The starting design was a 120-residue nanobody that sat with all three of its CDR loops against a patch of strands and adjoining loops on its target, a lipoyl-binding domain-containing protein from an Actinomycetes bacterium. All structures and binding outcomes described here were computed, and none was measured.

Target sequence, possibly a single domain of the protein: MASLIEHGEDLLVPERMIVAPGVGVFRTIGLNENSKLEAGQTVGMLDGPGTSVPIVSPFSGNLTSIIVEDGERLREGQPVAWLRVN

Starting nanobody: QVQLQESGGGLVQAGGSLRLSCAASGSTYRIAKMGWYRQAPGKEREFVAGIRRSGRTNYADSVKGRFTISRDNDTVYLQMNSLKPEDTAVYYCAAGPFVNAVKEENFSYWGQGTQVTVSS

In silico complex, binder last:
Amino acid sequence: MASLIEHGEDLLVPERMIVAPGVGVFRTIGLNENSKLEAGQTVGMLDGPGTSVPIVSPFSGNLTSIIVEDGERLREGQPVAWLRVN
Amino acid sequence: QVQLQESGGGLVQAGGSLRLSCAASGSTYRIAKMGWYRQAPGKEREFVAGIRRSGRTNYADSVKGRFTISRDNDTVYLQMNSLKPEDTAVYYCAAGPFVNAVKEENFSYWGQGTQVTVSS
Repeated sequence: MASLIEHGEDLLVPERMIVAPGVGVFRTIGLNENSKLEAGQTVGMLDGPGTSVPIVSPFSGNLTSIIVEDGERLREGQPVAWLRVN
Repeated sequence: QVQLQESGGGLVQAGGSLRLSCAASGSTYRIAKMGWYRQAPGKEREFVAGIRRSGRTNYADSVKGRFTISRDNDTVYLQMNSLKPEDTAVYYCAAGPFVNAVKEENFSYWGQGTQVTVSS
């Protein structure tokens, strides 16, 4: 017999913030509201002079928000996205 | 959850100006973009203006040069100048959590609307 467990997403599921690891121009890789991430997975790229640094998620989970746009200059520690961890 | 509350609607003569406000509350950290839509009686809802968290803006052709969208933290404003009777509509504030979602311009949160009436 299957057990039904009903939890509200807003009540029990923690969200974690993904931040820019440094200064650079954000480049989207096309992630959206349907995206599921694994720990270590790239969320986007930061472009600098002669460099391209991945922004990675430290957690597995479902992407719930991306608040920066392609071409936006980011500061170190600037919030990029939110993830509902699993 | 995100709640949006519009204010500033009303009756104004053609050629006049009006400023709409939209205050966001709740989980506002999730908001990537905000904007305004409008719906006149018997017409489909149409995009008016949008603003991204970065400050980048875009406008419908019918309002360019007359309307200005701006943002102060979690409050968005629409300054409407040189109003025409054709601008008469219910104006809705909208917000979304993804800038480049698969469904571009996907606004997940909506206000209840504020009436703007422009008389001749």

Residues are numbered sequentially along each chain, not by an antibody scheme. In CDR1, Tyr29 lay against target Trp82 and hydrogen-bonded to target Glu15, which also formed a salt bridge with binder Arg30. In CDR2, Arg52, Ser54 and Arg56 gathered around target Glu69, while binder Ala32, Arg53 and Val99 covered target Ile67. In CDR3, Pro97 paired its backbone with that of target Ile66, and Phe98 rested between a target strand and loop. This design was the first reference, the best design so far, from which a variant was made and against which it was judged.

## Variant 1: Pro97→Leu

Pro97 in CDR3 touched target Ser65 and made backbone hydrogen bonds to Ser65 and Ile66. With leucine there, predicted affinity was higher, and the variant became the reference. Leu97 kept the Ser65 contact and the Ile66 pairing, though the hydrogen bond to Ser65 disappeared. Proline restricts the backbone and lacks an amide hydrogen, so replacing it may have let the loop settle more comfortably along the target strand.

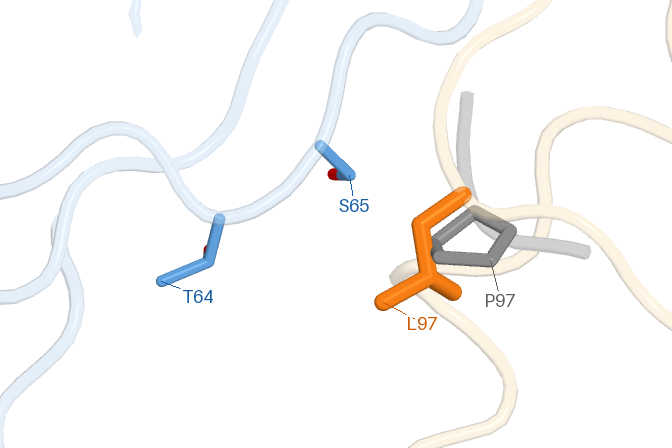
Pro97→Leu beside target Thr64 and Ser65, with the old side chain gray, the new one orange and target residues blue. Each close-up shows one of several predicted models, with close polar atoms joined by dashes; the text goes by what most predictions agree on, which may be fewer bonds.

## Variant 2: Val99→Trp

In the new reference, Val99 of CDR3 paired its backbone with target Ile66 and lay against Val68 and Glu69. The tryptophan variant was predicted to bind worse and was dropped. Trp99 preserved those contacts and also reached target Asp70. A large ring probably fitted poorly beside these acidic residues, which are costly to shield from water.

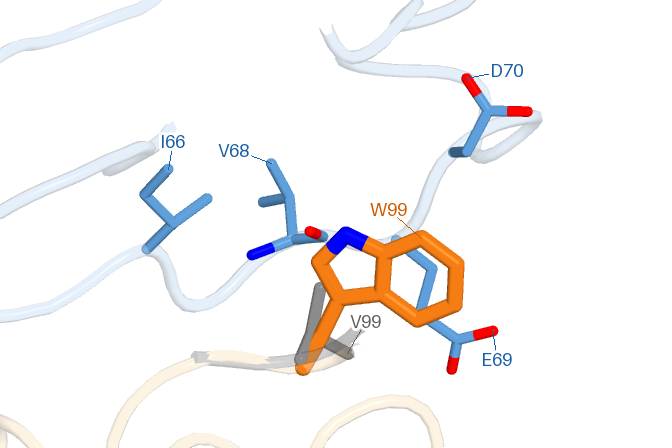
Val99→Trp with target Ile66, Val68, Glu69 and Asp70.

## Variant 3: Arg30→Tyr/Arg53→Glu

Arg30 in CDR1 made a backbone hydrogen bond to target Ser65, and Arg53 in CDR2 leaned on target Ile67. Replacing both lowered predicted affinity, so the reference stood. The variant could not be placed reliably on the target. Removing two positive charges and adding a negative one plausibly suited this glutamate-rich surface poorly, though neither mutation was tested alone.

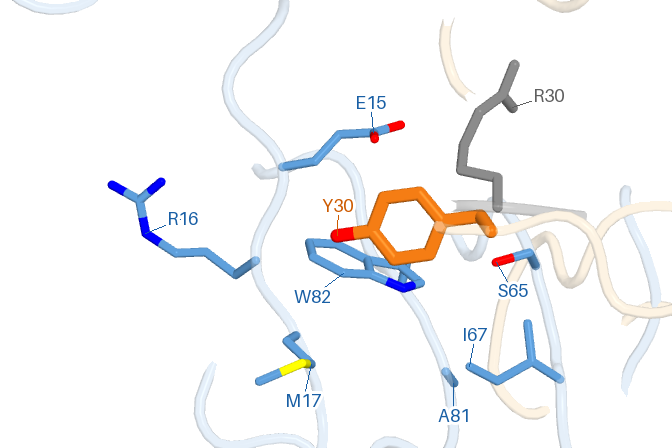
Arg30→Tyr, laid onto the earlier design's pose, near target Glu15, Ser65, Ile67 and Trp82.

## Variant 4: Gly96→Ser/Leu97→Phe

Gly96 in CDR3 had no lasting contact with the target, while its neighbor Leu97 met target Ser65 and Ile66. This pair of mutations was predicted to bind worse and was not kept. No dependable pose emerged to explain why. The loop may have needed glycine's flexibility or lacked room for a rigid ring at position 97.

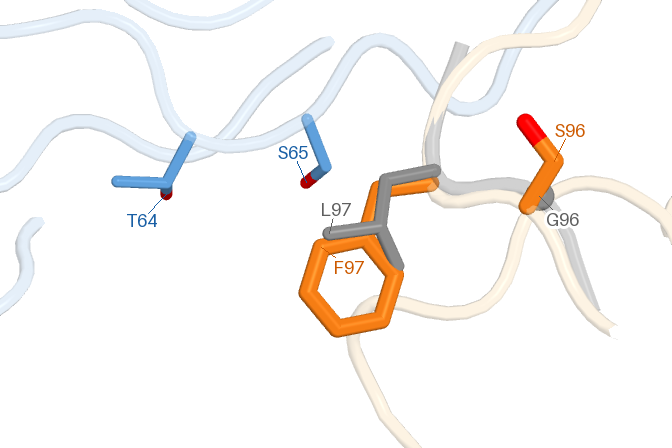
Gly96→Ser/Leu97→Phe beside target Thr64 and Ser65.

## Variant 5: Arg52→Tyr/Phe98→Thr

Arg52 in CDR2 formed a salt bridge with target Glu69. Phe98 in CDR3 nestled among target Asn32, Glu33 and the strand from Leu63 to Ile66. Predicted affinity fell, and the variant was set aside. Its binding geometry was uncertain, but a small, polar threonine could hardly cover the same surface as a phenyl ring, making position 98 the likelier cause.

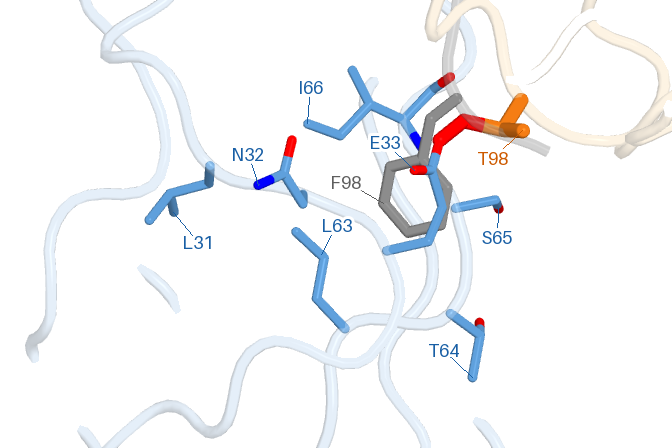
Phe98→Thr among target Leu31 to Glu33 and Leu63 to Ile66.

## Variant 6: Arg52→Tyr/Asn106→Gln

Arg52, bridged to target Glu69, was again replaced, this time along with Asn106 of CDR3, which grazed target Glu33. The variant was predicted to bind better and became the reference. Tyr52 lay against Glu69, Gln106 remained marginal, and binder Val99 gained contact with target Ile66. With Arg56 available to balance Glu69's charge, a broad ring may have been more useful than another arginine, although the glutamine could also have contributed.

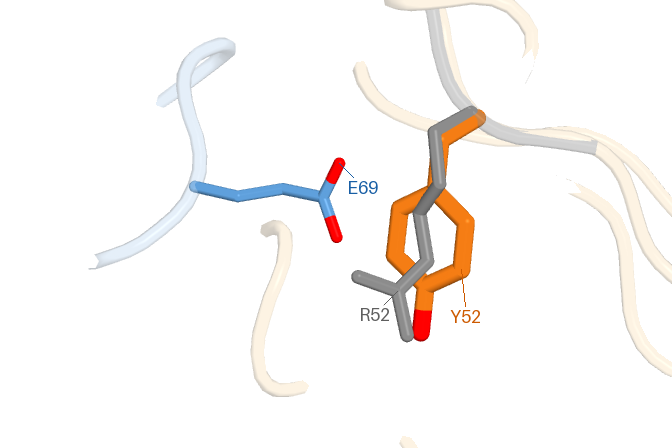
Arg52→Tyr next to target Glu69.

## Variant 7: Arg30→Ile

Arg30 now rested on target Trp82, close to the like charge of target Arg84. Isoleucine left predicted affinity about the same, and the reference was retained. Ile30 touched target Thr64 and Trp82 and made a backbone hydrogen bond to Ser65, while binder Val99 lost its packing against target Ile66. Relief of charge repulsion may have been offset by that looser fit.

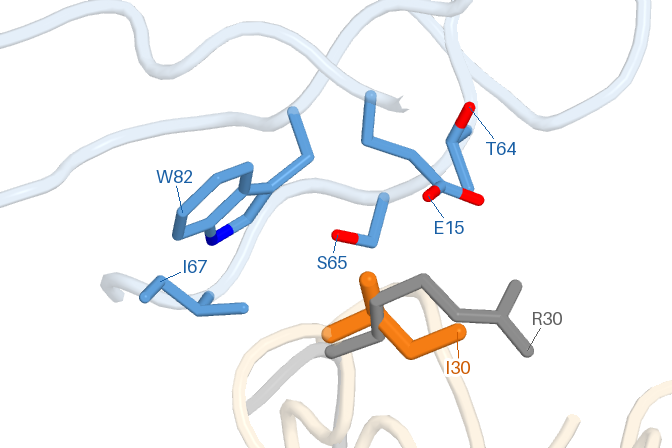
Arg30→Ile with target Glu15, Thr64, Ser65, Ile67 and Trp82.

## Variant 8: Tyr29→Leu/Leu97→Pro

Tyr29 in CDR1 hydrogen-bonded to target Glu15 and met Trp82 through both packing and a backbone hydrogen bond. Leu97 adjoined target Ser65 and Ile66. Predicted affinity was far lower, and neither mutation was kept. Pro97 held the same contacts, but Leu29 only brushed target Ile67 and Trp82. Losing the tyrosine's interactions probably compounded the cost of undoing variant 1.

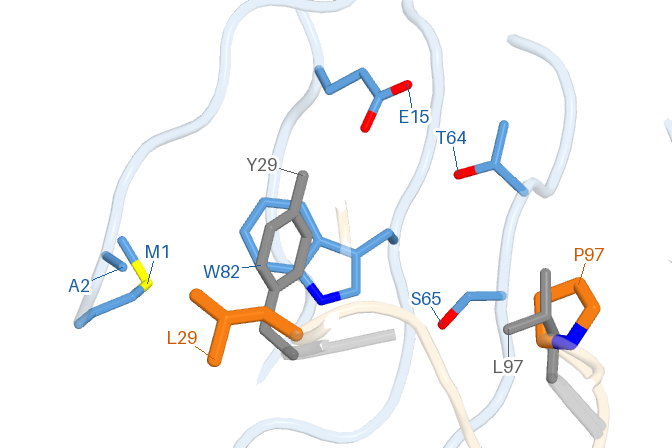
Tyr29→Leu/Leu97→Pro with target residues including Glu15, Thr64, Ser65 and Trp82.

## Variant 9: Phe98→Leu

Here Phe98 was changed alone, in its seat between target Asn32, Glu33 and the Leu63 to Ile66 strand. The variant was predicted to bind far worse and was discarded. Its position on the target was no longer well defined. Since leucine is also hydrophobic, the site seemed to need the size and flat shape of the ring as well.

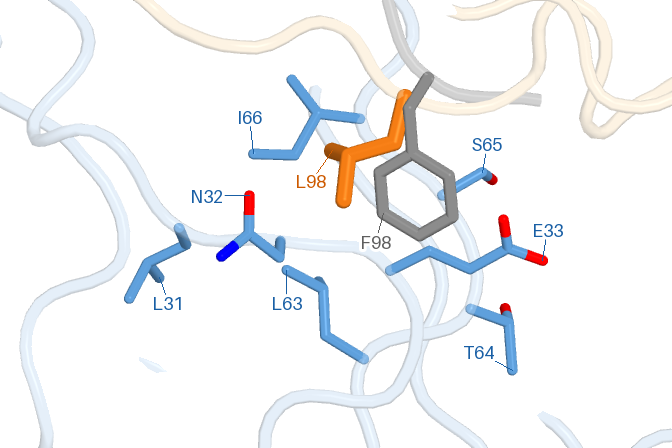
Phe98→Leu among target Leu31 to Glu33 and Leu63 to Ile66.

## Variant 10: Leu97→Met/Phe98→Trp

Leu97 ran alongside target Ser65 and Ile66, and Phe98 spanned that strand and the neighboring target loop. Changing them together gave far lower predicted affinity, leaving the reference in place. Both new residues touched the same partners as before, so the contacts did not explain the loss. The larger indole may have strained the fit, but an effect of methionine could not be excluded.

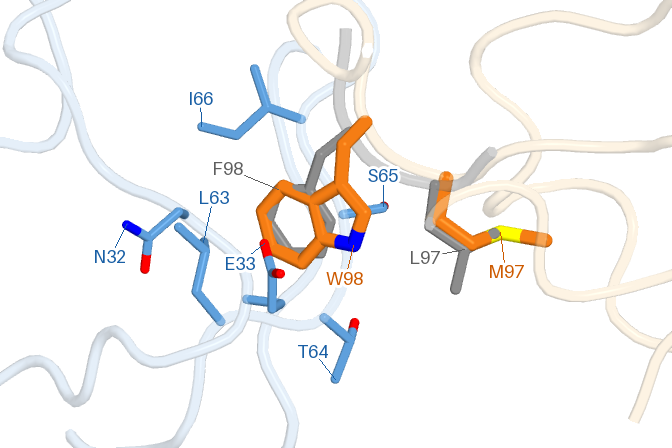
Leu97→Met/Phe98→Trp with target Asn32, Glu33 and Leu63 to Ile66.

## Variant 11: Arg53→Asn/Phe98→Arg

Arg53 covered target Ile67, while Phe98 occupied its site beside target Glu33 and Leu63. The double mutant was predicted to bind far worse and went no further. Modelling gave no trustworthy arrangement for it. Even with a glutamate nearby, arginine was probably a poor substitute for the phenyl ring, because burying a charge is expensive. Shortening residue 53 may have added to the loss.

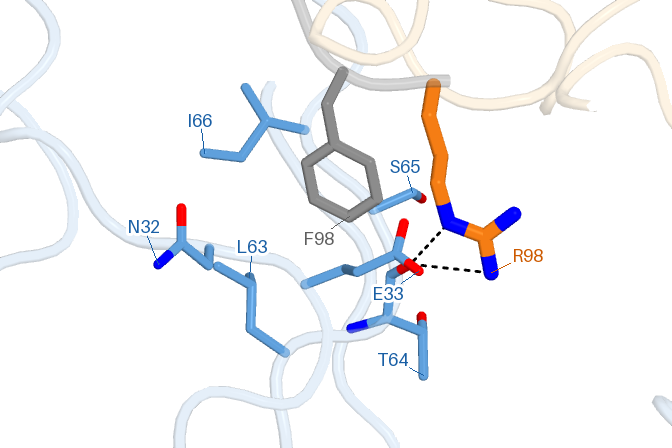
Phe98→Arg with target Asn32, Glu33 and Leu63 to Ile66.

## Variant 12: Arg30→Lys/Lys103→Arg

Arg30 touched target Trp82 near target Arg84, whereas Lys103 in CDR3 had no stable partner on the target. Predicted affinity rose, and both mutations entered the reference. Lys30 kept the Trp82 contact and formed a salt bridge with target Glu15, though it remained near Arg84. Arg103 made no steady contact. The salt bridge was the most visible explanation, but the two mutations were not separated.

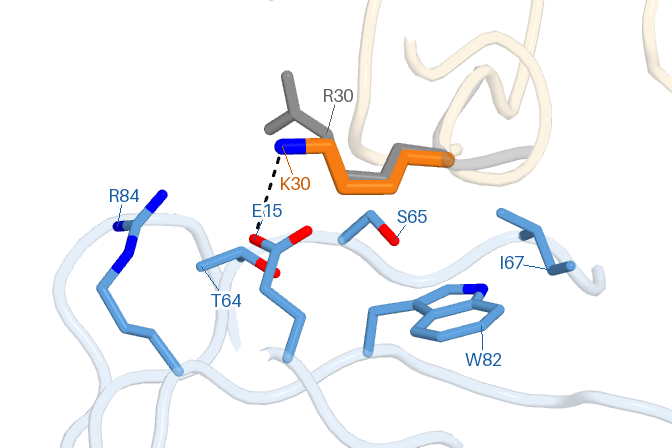
Arg30→Lys with target residues including Glu15, Trp82 and Arg84.

## Variant 13: Tyr29→Ala/Gln106→Arg

Tyr29 engaged target Glu15 and Trp82, and Gln106 just reached target Glu33. This variant was predicted to bind worse and was not adopted. Ala29 still touched Trp82 but lost the Glu15 hydrogen bond. Arg106 formed a salt bridge with Glu33, and binder Lys30 and Leu97 gained backbone hydrogen bonds to target Ser65. These additions apparently did not make up for the missing tyrosine.

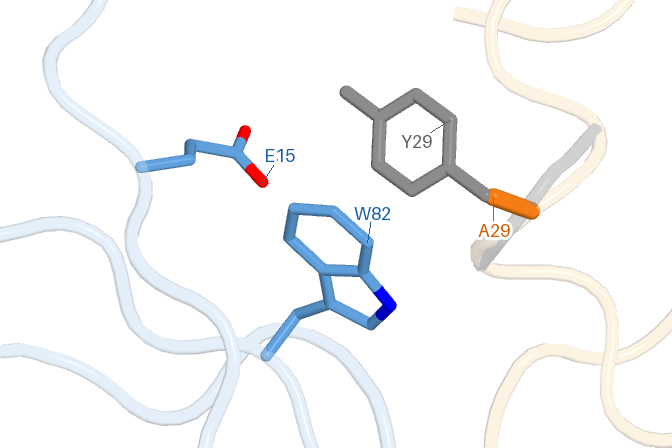
Tyr29→Ala beside target Glu15 and Trp82.

## Variant 14: Tyr52→Asn

Tyr52 in CDR2 lay against target Glu69. With asparagine as the only change, predicted affinity was far lower, so tyrosine stayed. Asn52 hydrogen-bonded to Glu69, and binder Lys30 and Leu97 gained backbone bonds to target Ser65, but Val99 lost its packing against target Ile66. The tyrosine's bulk probably helped seat the binder, whereas new hydrogen bonds often merely replace bonds to water.

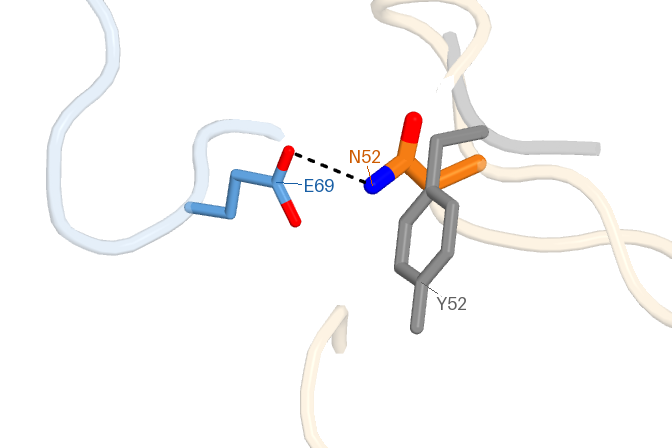
Tyr52→Asn next to target Glu69.

## Variant 15: Ser54→Thr/Leu97→Arg

Ser54 in CDR2 hydrogen-bonded to target Glu69, and Leu97 contacted target Ser65 and Ile66. Predicted affinity was essentially unchanged, and the reference stayed. Those contacts survived, while Thr54 reached target Glu72 and Arg97 hydrogen-bonded to the backbone of target Thr64. Binder Arg53 also gained a salt bridge to Glu72 and a bond to the backbone of target Ile67. The cost of ordering and desolvating long, charged side chains may have cancelled these gains.

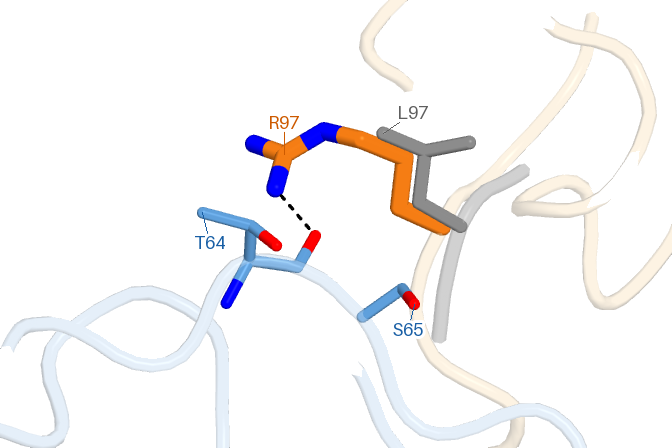
Leu97→Arg beside target Thr64 and Ser65.

## Variant 16: Tyr29→Phe/Ile31→Tyr

Within CDR1, Tyr29 met target Glu15 and Trp82, while Ile31 made only glancing contact with target Ile67. The variant was predicted to bind far worse and was rejected. Its pose could not be established. Phenylalanine lacks the hydroxyl that could bond to Glu15, and a bulky tyrosine at position 31 might have distorted the loop. Either or both could have been responsible.

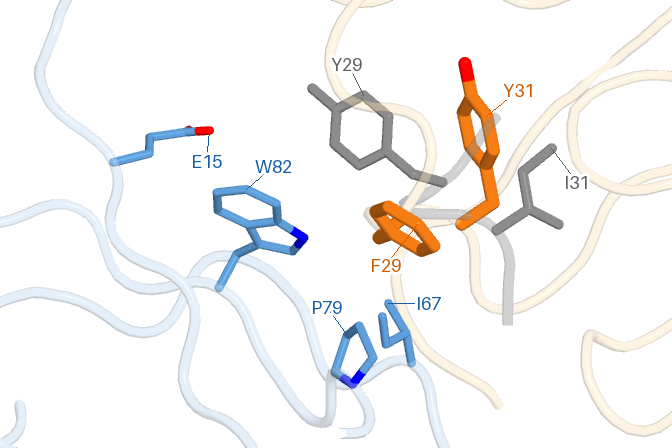
Tyr29→Phe/Ile31→Tyr with target Glu15, Ile67, Pro79 and Trp82.

## Variant 17: Arg53→Ser/Arg56→Ser

In CDR2, Arg53 rested on target Ile67, and Arg56 lay against target Glu69 in a salt bridge. Two serines brought predicted affinity far below that of the reference, and the arginines were retained. No reliable complex was obtained. Serine is short and neutral, so the binder probably lost both surface coverage and attraction to this acidic region.

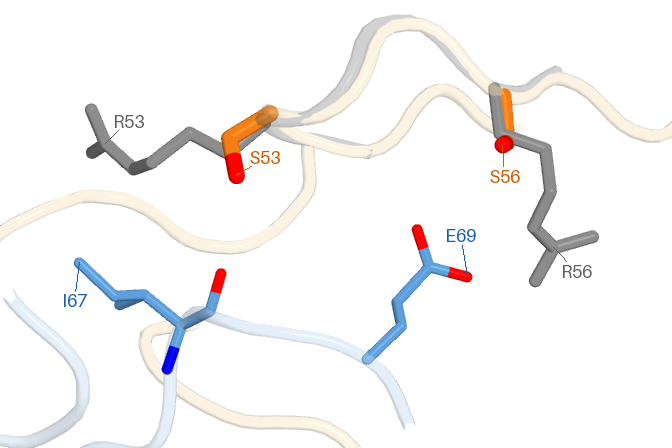
Arg53→Ser/Arg56→Ser, laid onto the earlier design's pose, beside target Ile67 and Glu69.

## Variant 18: Met34→Val/Asn100→Thr

Met34 in CDR1 had no persistent target contact, and Asn100 in CDR3 skimmed target Leu31 and Asn32. The variant was predicted to bind better, and it became the reference. Val34 likewise had no steady partner, and Thr100 only brushed target Glu33. Direct contacts did not account for the gain, though either β-branched side chain might have steadied the binding loops.

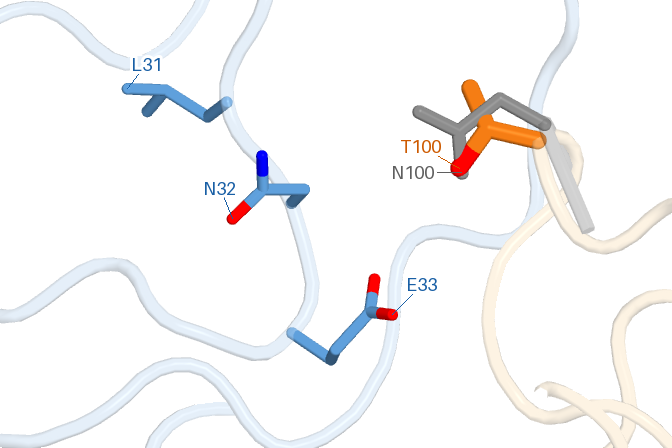
Asn100→Thr near target Leu31, Asn32 and Glu33.

## Variant 19: Val34→Met/Val102→Lys

Neither Val34 in CDR1 nor Val102 in CDR3 consistently touched the target in the reference. Predicted affinity was lower with the pair replaced, so both valines stayed. The new side chains made no steady contacts either, but binder Val99 lost its packing against target Ile66. This suggested an indirect effect on CDR3's shape, which could have come from either mutation.

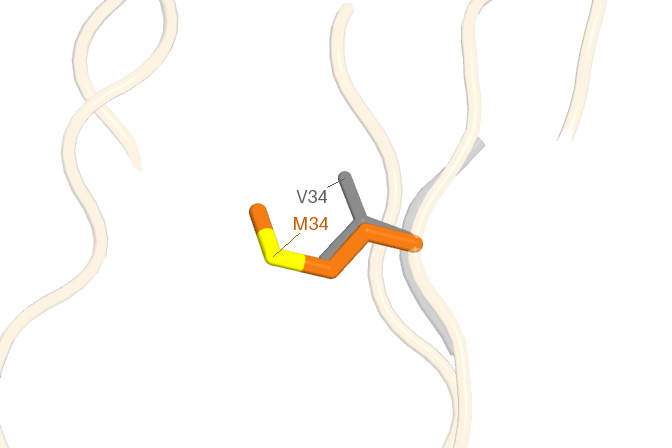
Val34→Met, with no target residue close enough to be drawn.

## The final design and what the predictions favored

The best design overall was variant 18, which had a confidently modelled interface and was predicted to bind far better than the starting nanobody. It carried Arg30→Lys/Met34→Val/Arg52→Tyr/Pro97→Leu/Asn100→Thr/Lys103→Arg/Asn106→Gln.

Final sequence: QVQLQESGGGLVQAGGSLRLSCAASGSTYKIAKVGWYRQAPGKEREFVAGIYRSGRTNYADSVKGRFTISRDNDTVYLQMNSLKPEDTAVYYCAAGLFVTAVREEQFSYWGQGTQVTVSS

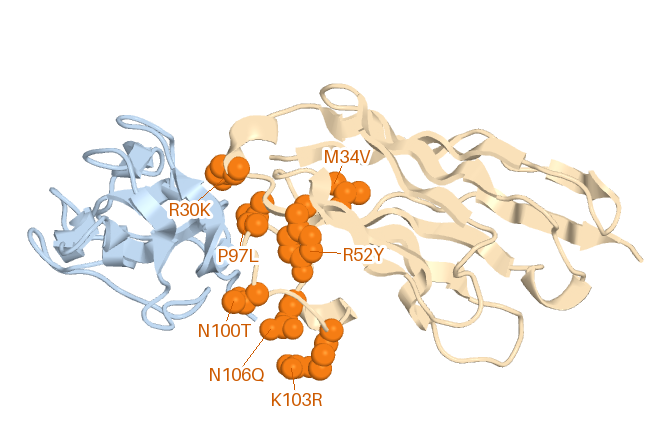
The final complex, with the target pale blue, the binder pale orange and side chains that differ from the start as orange spheres.

The predictions favored a CDR3 whose backbone paired with target Ile66 through positions 97 and 99, with phenylalanine at 98 set between the target's strand and loop. Every variant that replaced this phenylalanine had lower predicted affinity. Leucine was preferred to proline at 97, and compact valine to tryptophan at 99.

In CDR2, they favored tyrosine at 52, a small hydroxyl side chain at 54 and arginine at 56 around target Glu69, with Arg53 joining Ala32 of CDR1 over target Ile67. Near target Glu15 and Trp82, the preferred binder residues were tyrosine at 29 and lysine at 30, although position 30 tolerated some variation. Binder Val34, Thr100, Arg103 and Gln106 arrived in paired mutations and made little or no contact, so their individual value remained uncertain.

The changes to avoid, according to these predictions, were shrinking the aromatic residues at 29, 52 and 98, putting larger rings into positions 97 to 99, and stripping the arginines from 53 and 56. Extra hydrogen bonds and salt bridges did not reliably raise predicted affinity, particularly when they came at the expense of a well-fitted ring.